Q: A phenylalanine in one of the target's loops touches several binder residues at once, and I'd like to understand the interface around it. The target is the bacterial UPF0102 protein ACD_65C00206G0001, or a domain of it: MQNHGEKIAEKYLISLGYRILERNFRYKNWGEIDLICRYKNEFVFVEVRERNNLNFGRPEESVGREKFRKIARVARIYLSRNATDCDFRFEVVSIFNGKVYNLDTS

The starting design is an 86-residue minibinder: QPERVSLSEAASAIEEVLRRYRDNPDFLDFLRERRFRIRDADTGETFTITFDADGEISIAGGSKEISPELAAAAVAQLGDLAELFQ

The predicted pose of the binder on its target:
């Protein structure tokens, strides 16, 4: 099930030309990847975090996220099933009061 | 928005967050092999972080200062990314 922040992130990514391949992809109890996308010739594994505040110099808190999520392990499972020679990268989309901030790992 | 954060202040805050992960060689290699661009989707304000062979952080942008919101986002997002390698 896709939450409010994930819908905002999805709309933003689609506006940049990403194609959404999977939502909330899980493997056993290892963790969940919020969005799996295709952009150009890459798979993009996206973590979505909705934040209550965004203050420089103080720890930030995320809403409703598990402490031990292991998206990298789950991503390798997805790749083993769906890709052999494709590049991949990780991306973080943060939502604060509807404002979107994006970290891109090229 | 009247307050601004220098690139060196942002770099220091990022180094502080990433210090928790200095003993994870897979994450450290990942950092050295990539460029990290942080973007405010509403304003288009952006800056790029790289890590050199010695592990030193370098920040590049069009301005010598960034908004405190963008700096906070960078700190939070790099921490979130690091947790994926736990």

A: That residue is target Phe56. Elsewhere, the binder's first strand pairs with the target's last strand, and its third helix lies against the target's sheet. All structures here, and all verdicts on binding, are computed rather than measured.

Q: The first design makes the swaps R34Y and F36Y in the first strand, where both old residues touch target Thr105. Does it lose or gain affinity?

A: Neither, by prediction, so the start remains the running best. Both tyrosines still touch Thr105 and appear to add nothing.

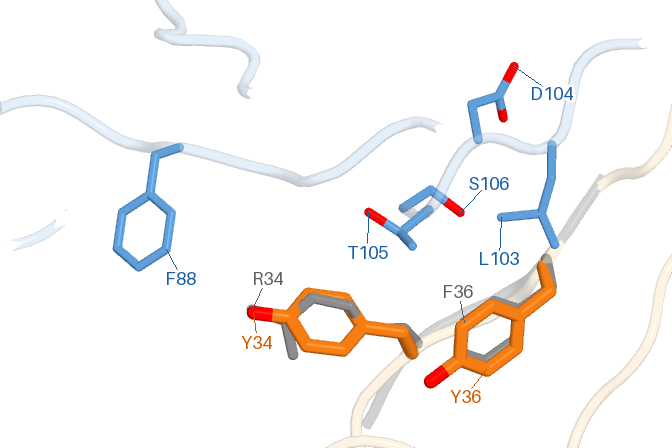
R34Y and F36Y near target Leu103 and Thr105, with old side chains gray, new ones orange and target residues blue. The close-ups each come from a single predicted structure, whose polar contacts are dashed; the text follows the consensus of the predictions, so the two can differ.

Q: Binder Asp40, in the same strand, rests against target Tyr101. Does D40A make the association less stable?

A: No, it is predicted to become more stable, and this is the new running best. Alanine keeps the Tyr101 contact, and binder Phe36 now reaches target Leu103. A methyl group probably suits that aromatic neighbor better than a charge that is costly to bury.

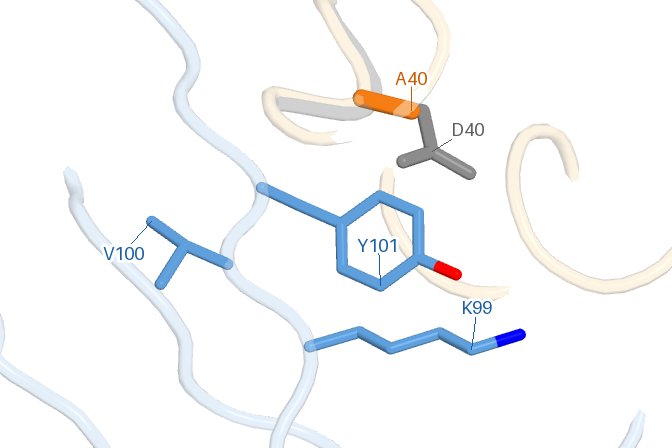
D40A beside target Val100 and Tyr101.

Q: Binder Leu28, in the second helix, has no lasting target contact. Gln77, in the third, hydrogen-bonds to target Ser94 and the backbone of Val92 and Tyr101. How would L28Q with Q77F change engagement?

A: It greatly weakens predicted engagement. Phe77 keeps the same neighbors but makes no hydrogen bonds, and binder Leu78 and Leu81 lose contacts. A bulky nonpolar ring may fit poorly here, though the swaps aren't separated.

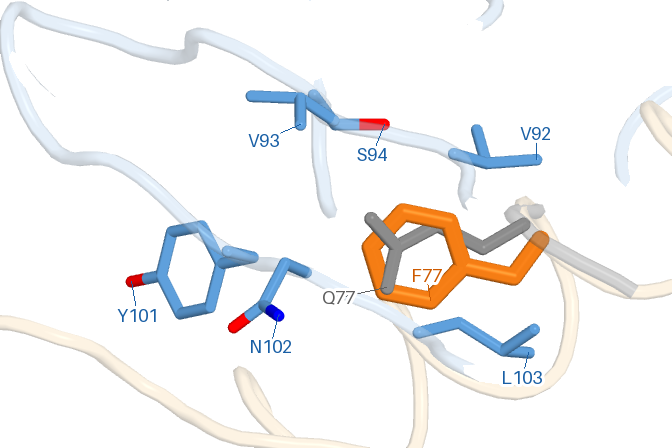
Q77F among target Val92, Ser94 and Tyr101.

Q: In the third helix, Pro68 grazes target Phe56, and Leu84 sits against target Glu47, Ile71 and Phe90. With only P68M and L84Y, would binding remain the same?

A: No, it is expected to decrease. Met68 still grazes Phe56. Tyr84 hydrogen-bonds to Glu47 but gives up Phe90 and backbone bonds to target Ile71 and Ala72, so its rigid ring may unseat the helix end.

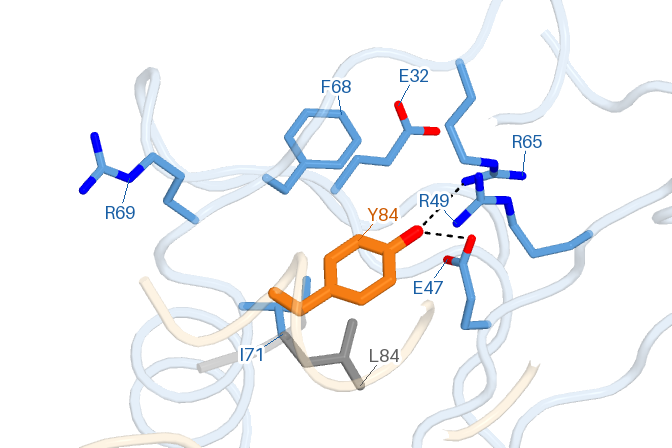
L84Y near target Glu47 and Ile71.

Q: Arg37, in the first strand, forms a salt bridge and a backbone bond with target Asp104. Ala73, in the third helix, touches target Tyr101. Does R37M with A73K lose or gain affinity?

A: It loses a great deal of predicted affinity, and no reliable binding arrangement emerges. Removing the salt bridge or putting a charge against Tyr101 could each be responsible.

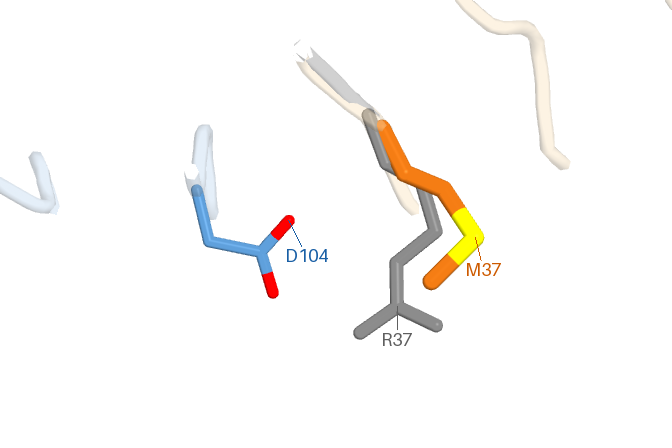
R37M overlaid beside target Asp104.

Q: Glu69, early in the third helix, only brushes target Leu54 and Tyr101. Does E69D make the association less stable?

A: No, computed stability is about the same, and the swap isn't kept. Asp69 settles against Leu54, but shortening a peripheral acid seems to matter little.

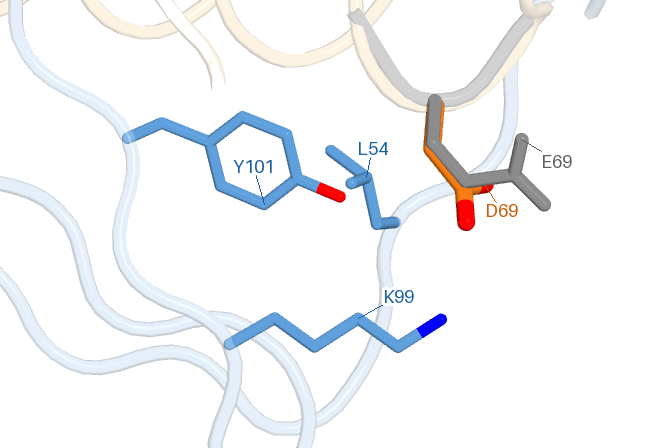
E69D near target Leu54, Lys99 and Tyr101.

Q: Ala41, in the loop after the first strand, touches target Tyr12 and Val100 and bonds to the Val100 backbone. How would A41W change engagement?

A: It weakens modelled engagement. Tryptophan keeps the same contacts, so they don't explain the loss, but its bulk wins no new partner.

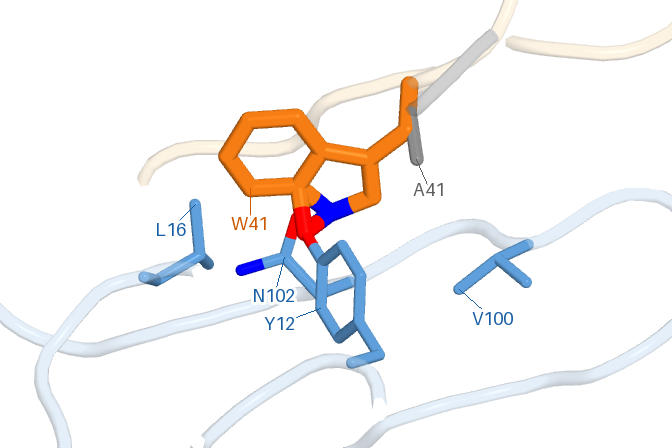
A41W beside target Tyr12 and Val100.

Q: Binder Ala72, in the third helix, nestles against target Leu54, Asn55 and Phe56. If A72N and E69N, at that lightly touching glutamate, were the only differences, would binding hold steady?

A: No, it is predicted to fall. Asn72 retains only Phe56, while Asn69 skims target Phe96 and Tyr101. A larger, polar residue at 72 probably fits the target loop less well.

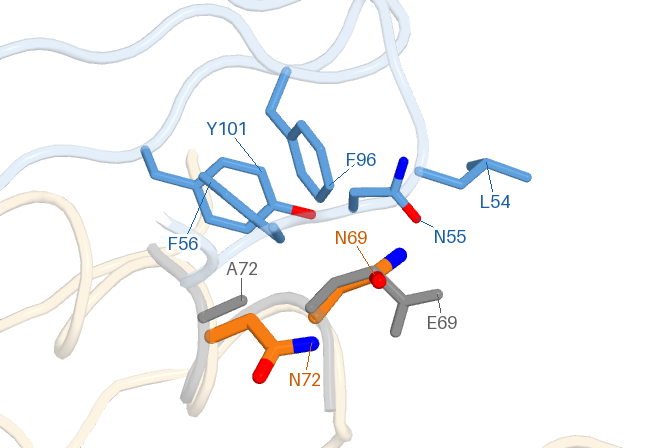
A72N and E69N near target Leu54, Phe56 and Tyr101.

Q: Does A72M alone, against that same loop, lose or gain affinity?

A: It loses predicted affinity. Met72 makes no lasting contact, and binder Val5, Ala13 and Ala71 all let go of target Phe56. The longer side chain seems to disrupt the packing around that ring.

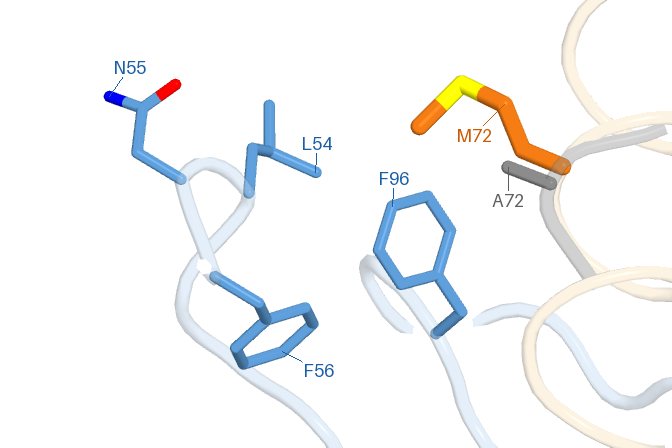
A72M near target Leu54, Asn55 and Phe56.

Q: Does A72V, replacing the same alanine, make the association less stable?

A: Yes, far less stable in the prediction. Val72 touches only target Leu54, and the same Phe56 contacts disappear. With asparagine, methionine and valine all worse, the position appears to need something small.

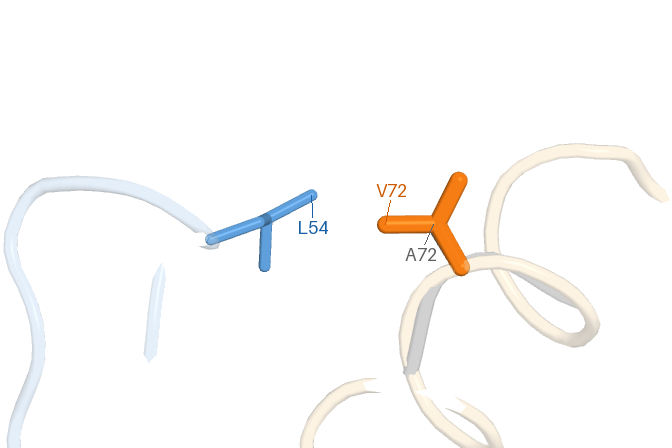
A72V overlaid beside target Leu54.

Q: In the third helix, Asp80 forms salt bridges with target Arg49 and Arg51, and Phe85 leans on target Ala72 and Phe90. How would D80N with F85Q change engagement?

A: It sharply weakens predicted engagement, leaving the binder without a trustworthy placement. Charge pairing and aromatic packing are removed together, so either loss may be to blame.

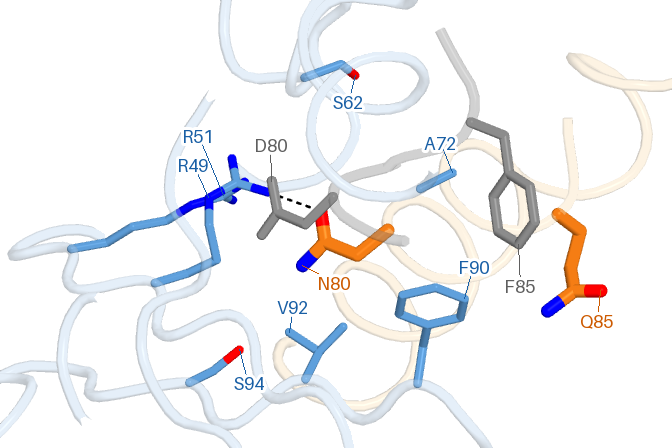
D80N and F85Q with target Arg49, Arg51, Ala72 and Phe90.

Q: Ile38, in the first strand, lies against target Leu103. If I38R and the peripheral swap E69D were the only differences, would binding remain the same?

A: No, it is expected to drop steeply, and no dependable complex emerges. Since E69D alone is neutral, the likely cause is arginine's charge in a hydrophobic contact.

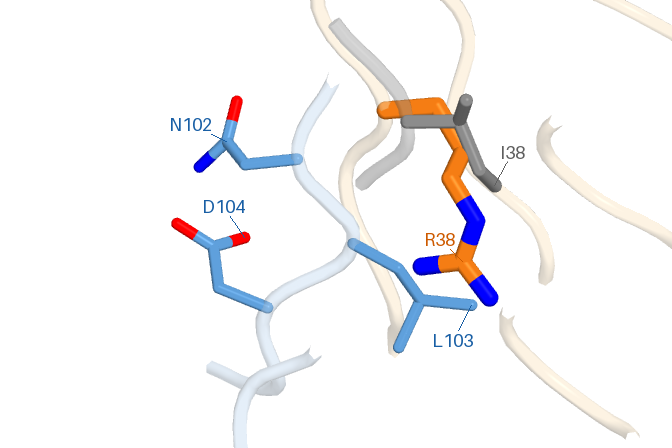
I38R overlaid beside target Leu103.

Q: Arg20, in the first helix, grazes target Pro59 and Glu60, while Asp26, in the second, has no regular target partner. Does R20K with D26G lose or gain affinity?

A: Neither, by prediction, and the running best stands. Lys20 just brushes Glu60 and Gly26 makes no lasting contact, so both probably lie too far out to matter.

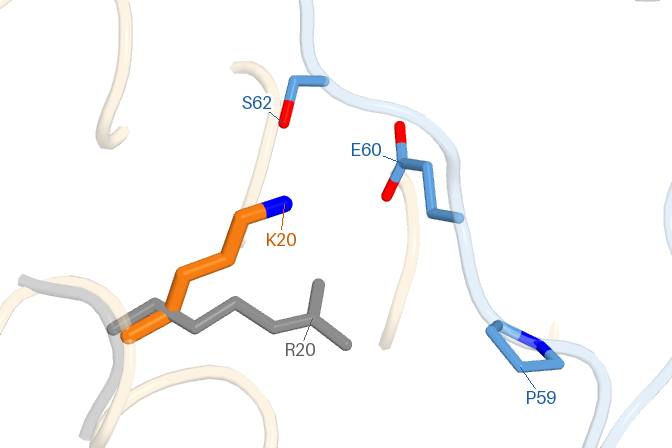
R20K near target Pro59 and Glu60.

Q: Phe30, in the second helix, touches target Phe90, and binder Asp80 pairs with the two target arginines. Does F30Q with D80E make the association less stable?

A: Yes, computed stability falls. Gln30 leaves Phe90, and Glu80 reaches target Phe68 and keeps Arg49 but loses its bridge to Arg51. Both the lost ring and the longer acid may contribute.

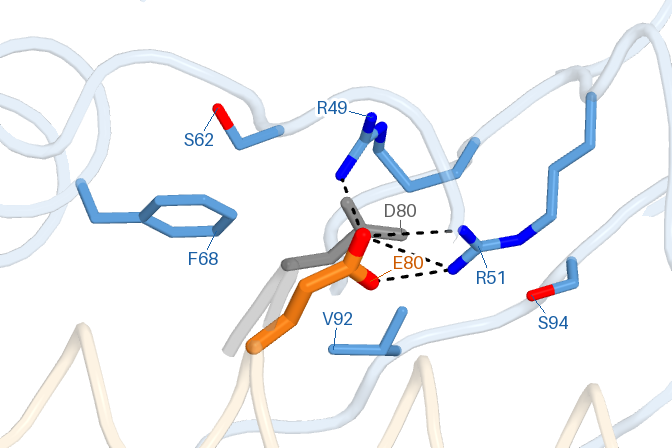
D80E near target Arg49, Arg51 and Phe68.

Q: How would F30Y with F36Y change engagement, given that Phe30 meets target Phe90 and Phe36 meets target Leu103 and Thr105?

A: It leaves predicted engagement about unchanged, so neither swap is kept. Both rings retain their partners, and Tyr30 adds a hydrogen bond to the Phe90 backbone. Either aromatic residue seems to serve.

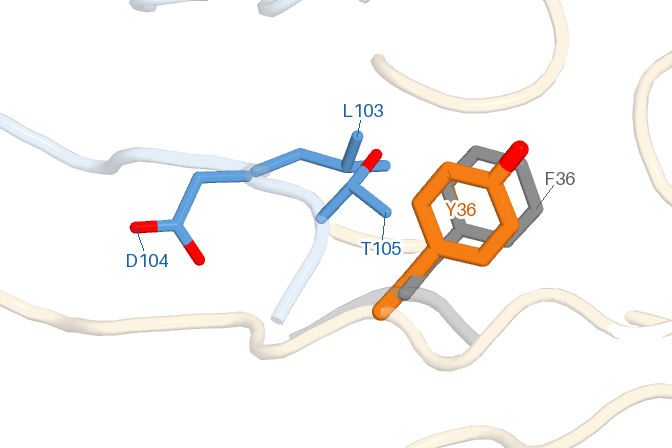
F36Y beside target Leu103 and Thr105.

Q: Gln1, at the binder's tip, hydrogen-bonds to the backbone of target Phe56. If Q1L were the only difference, would binding remain the same?

A: No, it is predicted to decrease. Leu1 finds no stable contact, presumably because its side chain cannot make that bond. Binder Leu84 and Phe85 also lose their hold on target Ala72.

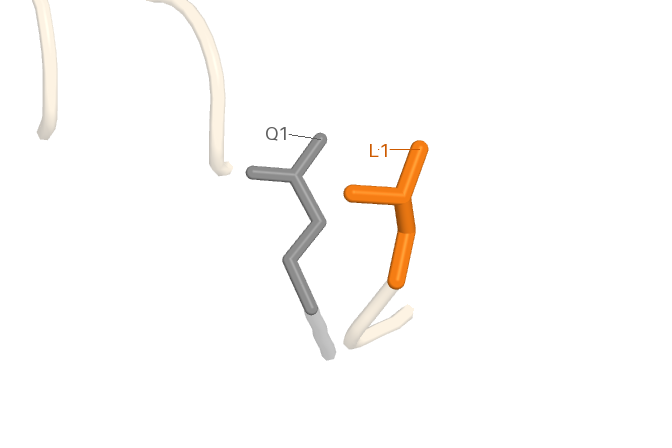
Q1L in overlay, with no target residue near enough to draw.

Q: Asp42, in the loop after the first strand, lightly touches target Lys99 and Val100. Does D42S lose or gain affinity?

A: It loses predicted affinity. Serine brushes the same residues, while binder Leu70 slips off target Tyr101. The contacts explain little, though the acid may offer a loose attraction to Lys99.

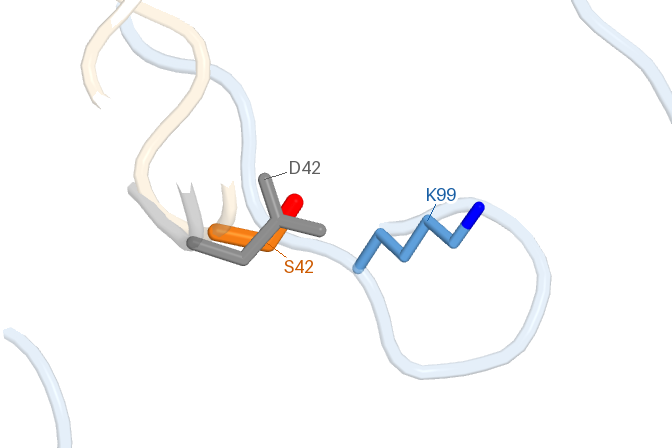
D42S beside target Lys99.

Q: Back in the third helix, Gln77 bonds to target Val92, Ser94 and Tyr101, and Leu84 meets target Glu47, Ile71 and Phe90. Does Q77S with L84M make the association less stable?

A: No, it becomes more stable in the prediction, and both swaps join D40A in the running best. Ser77 keeps the Ser94 hydrogen bond, so glutamine's bonds to the backbone appear dispensable. Met84 preserves leucine's packing and backbone bonds, unlike tyrosine. A small polar residue and a flexible hydrophobic one may seat the helix better, but neither can take sole credit.

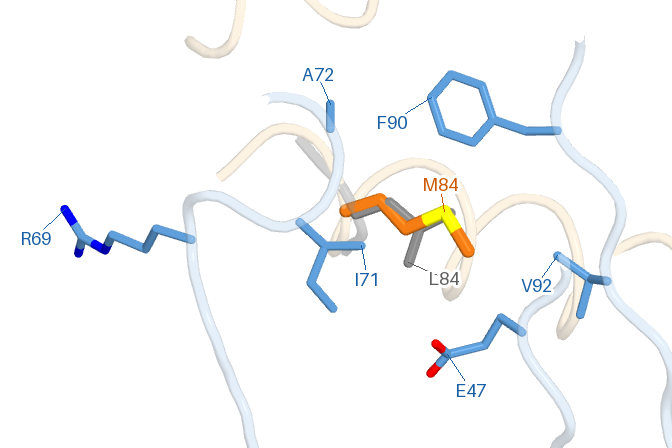
L84M among target Glu47, Ile71 and Phe90.

Q: In that helix, Ala73 now touches target Leu54 and Tyr101, while Gly79 has no lasting contact. How would A73I with G79N change engagement?

A: It strengthens predicted engagement, and both swaps are kept. Ile73 adds target Ser94 to alanine's partners, Asn79 meets target Arg65, and binder Ser77 now hydrogen-bonds to target Arg51. Isoleucine may fill spare room, and replacing glycine may steady the helix, though their shares are unknown.

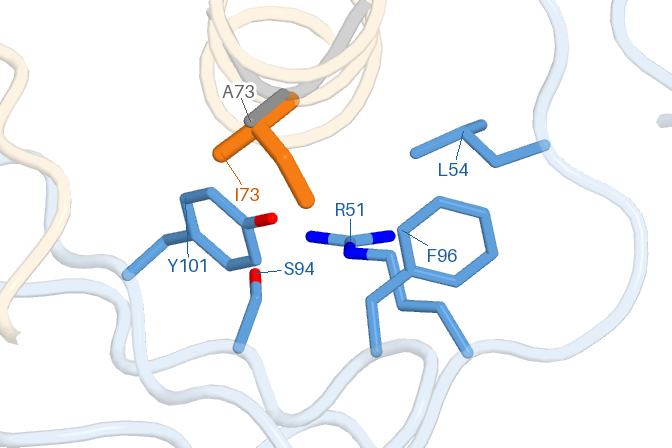
A73I among target Leu54, Ser94 and Tyr101.

Q: Which design is best overall?

A: The one carrying D40A, A73I, Q77S, G79N and L84M, which is predicted to bind far better than the start: QPERVSLSEAASAIEEVLRRYRDNPDFLDFLRERRFRIRAADTGETFTITFDADGEISIAGGSKEISPELAAIAVASLNDLAEMFQ

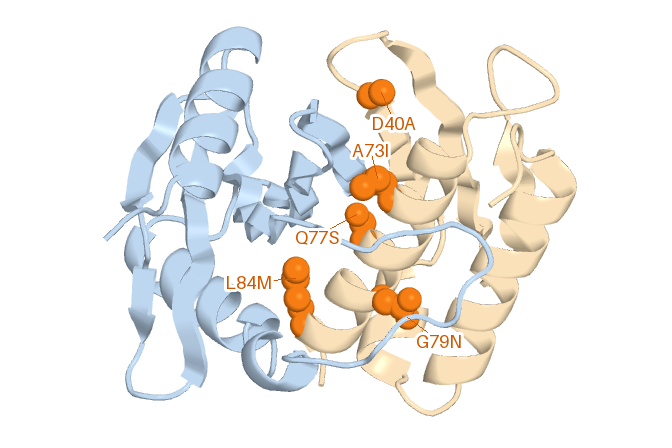
The final complex, with the target pale blue, the binder pale orange and the changed side chains as orange spheres.

Q: What does this target want from a binder?

A: The predictions favor a strand that pairs with the target backbone from Val100 to Ser106 and offers nonpolar side chains: an aromatic ring at binder position 36, isoleucine at 38, and alanines at 40 and 41. Around target Phe56, they favor keeping binder Gln1, Val5, Ala13, Ala71 and especially the small Ala72.

Along the third helix, where the evidence comes from paired swaps, they favor isoleucine at 73, serine at 77, asparagine at 79, aspartate at 80 facing target Arg49 and Arg51, and methionine at 84. Aromatic rings at binder positions 30 and 85 cover target Phe90.

They disfavor enlarging binder Ala41 or Ala72, placing rings at 77 or 84, adding positive charge at 38 or 73, and removing the charges at 37, 42 or 80.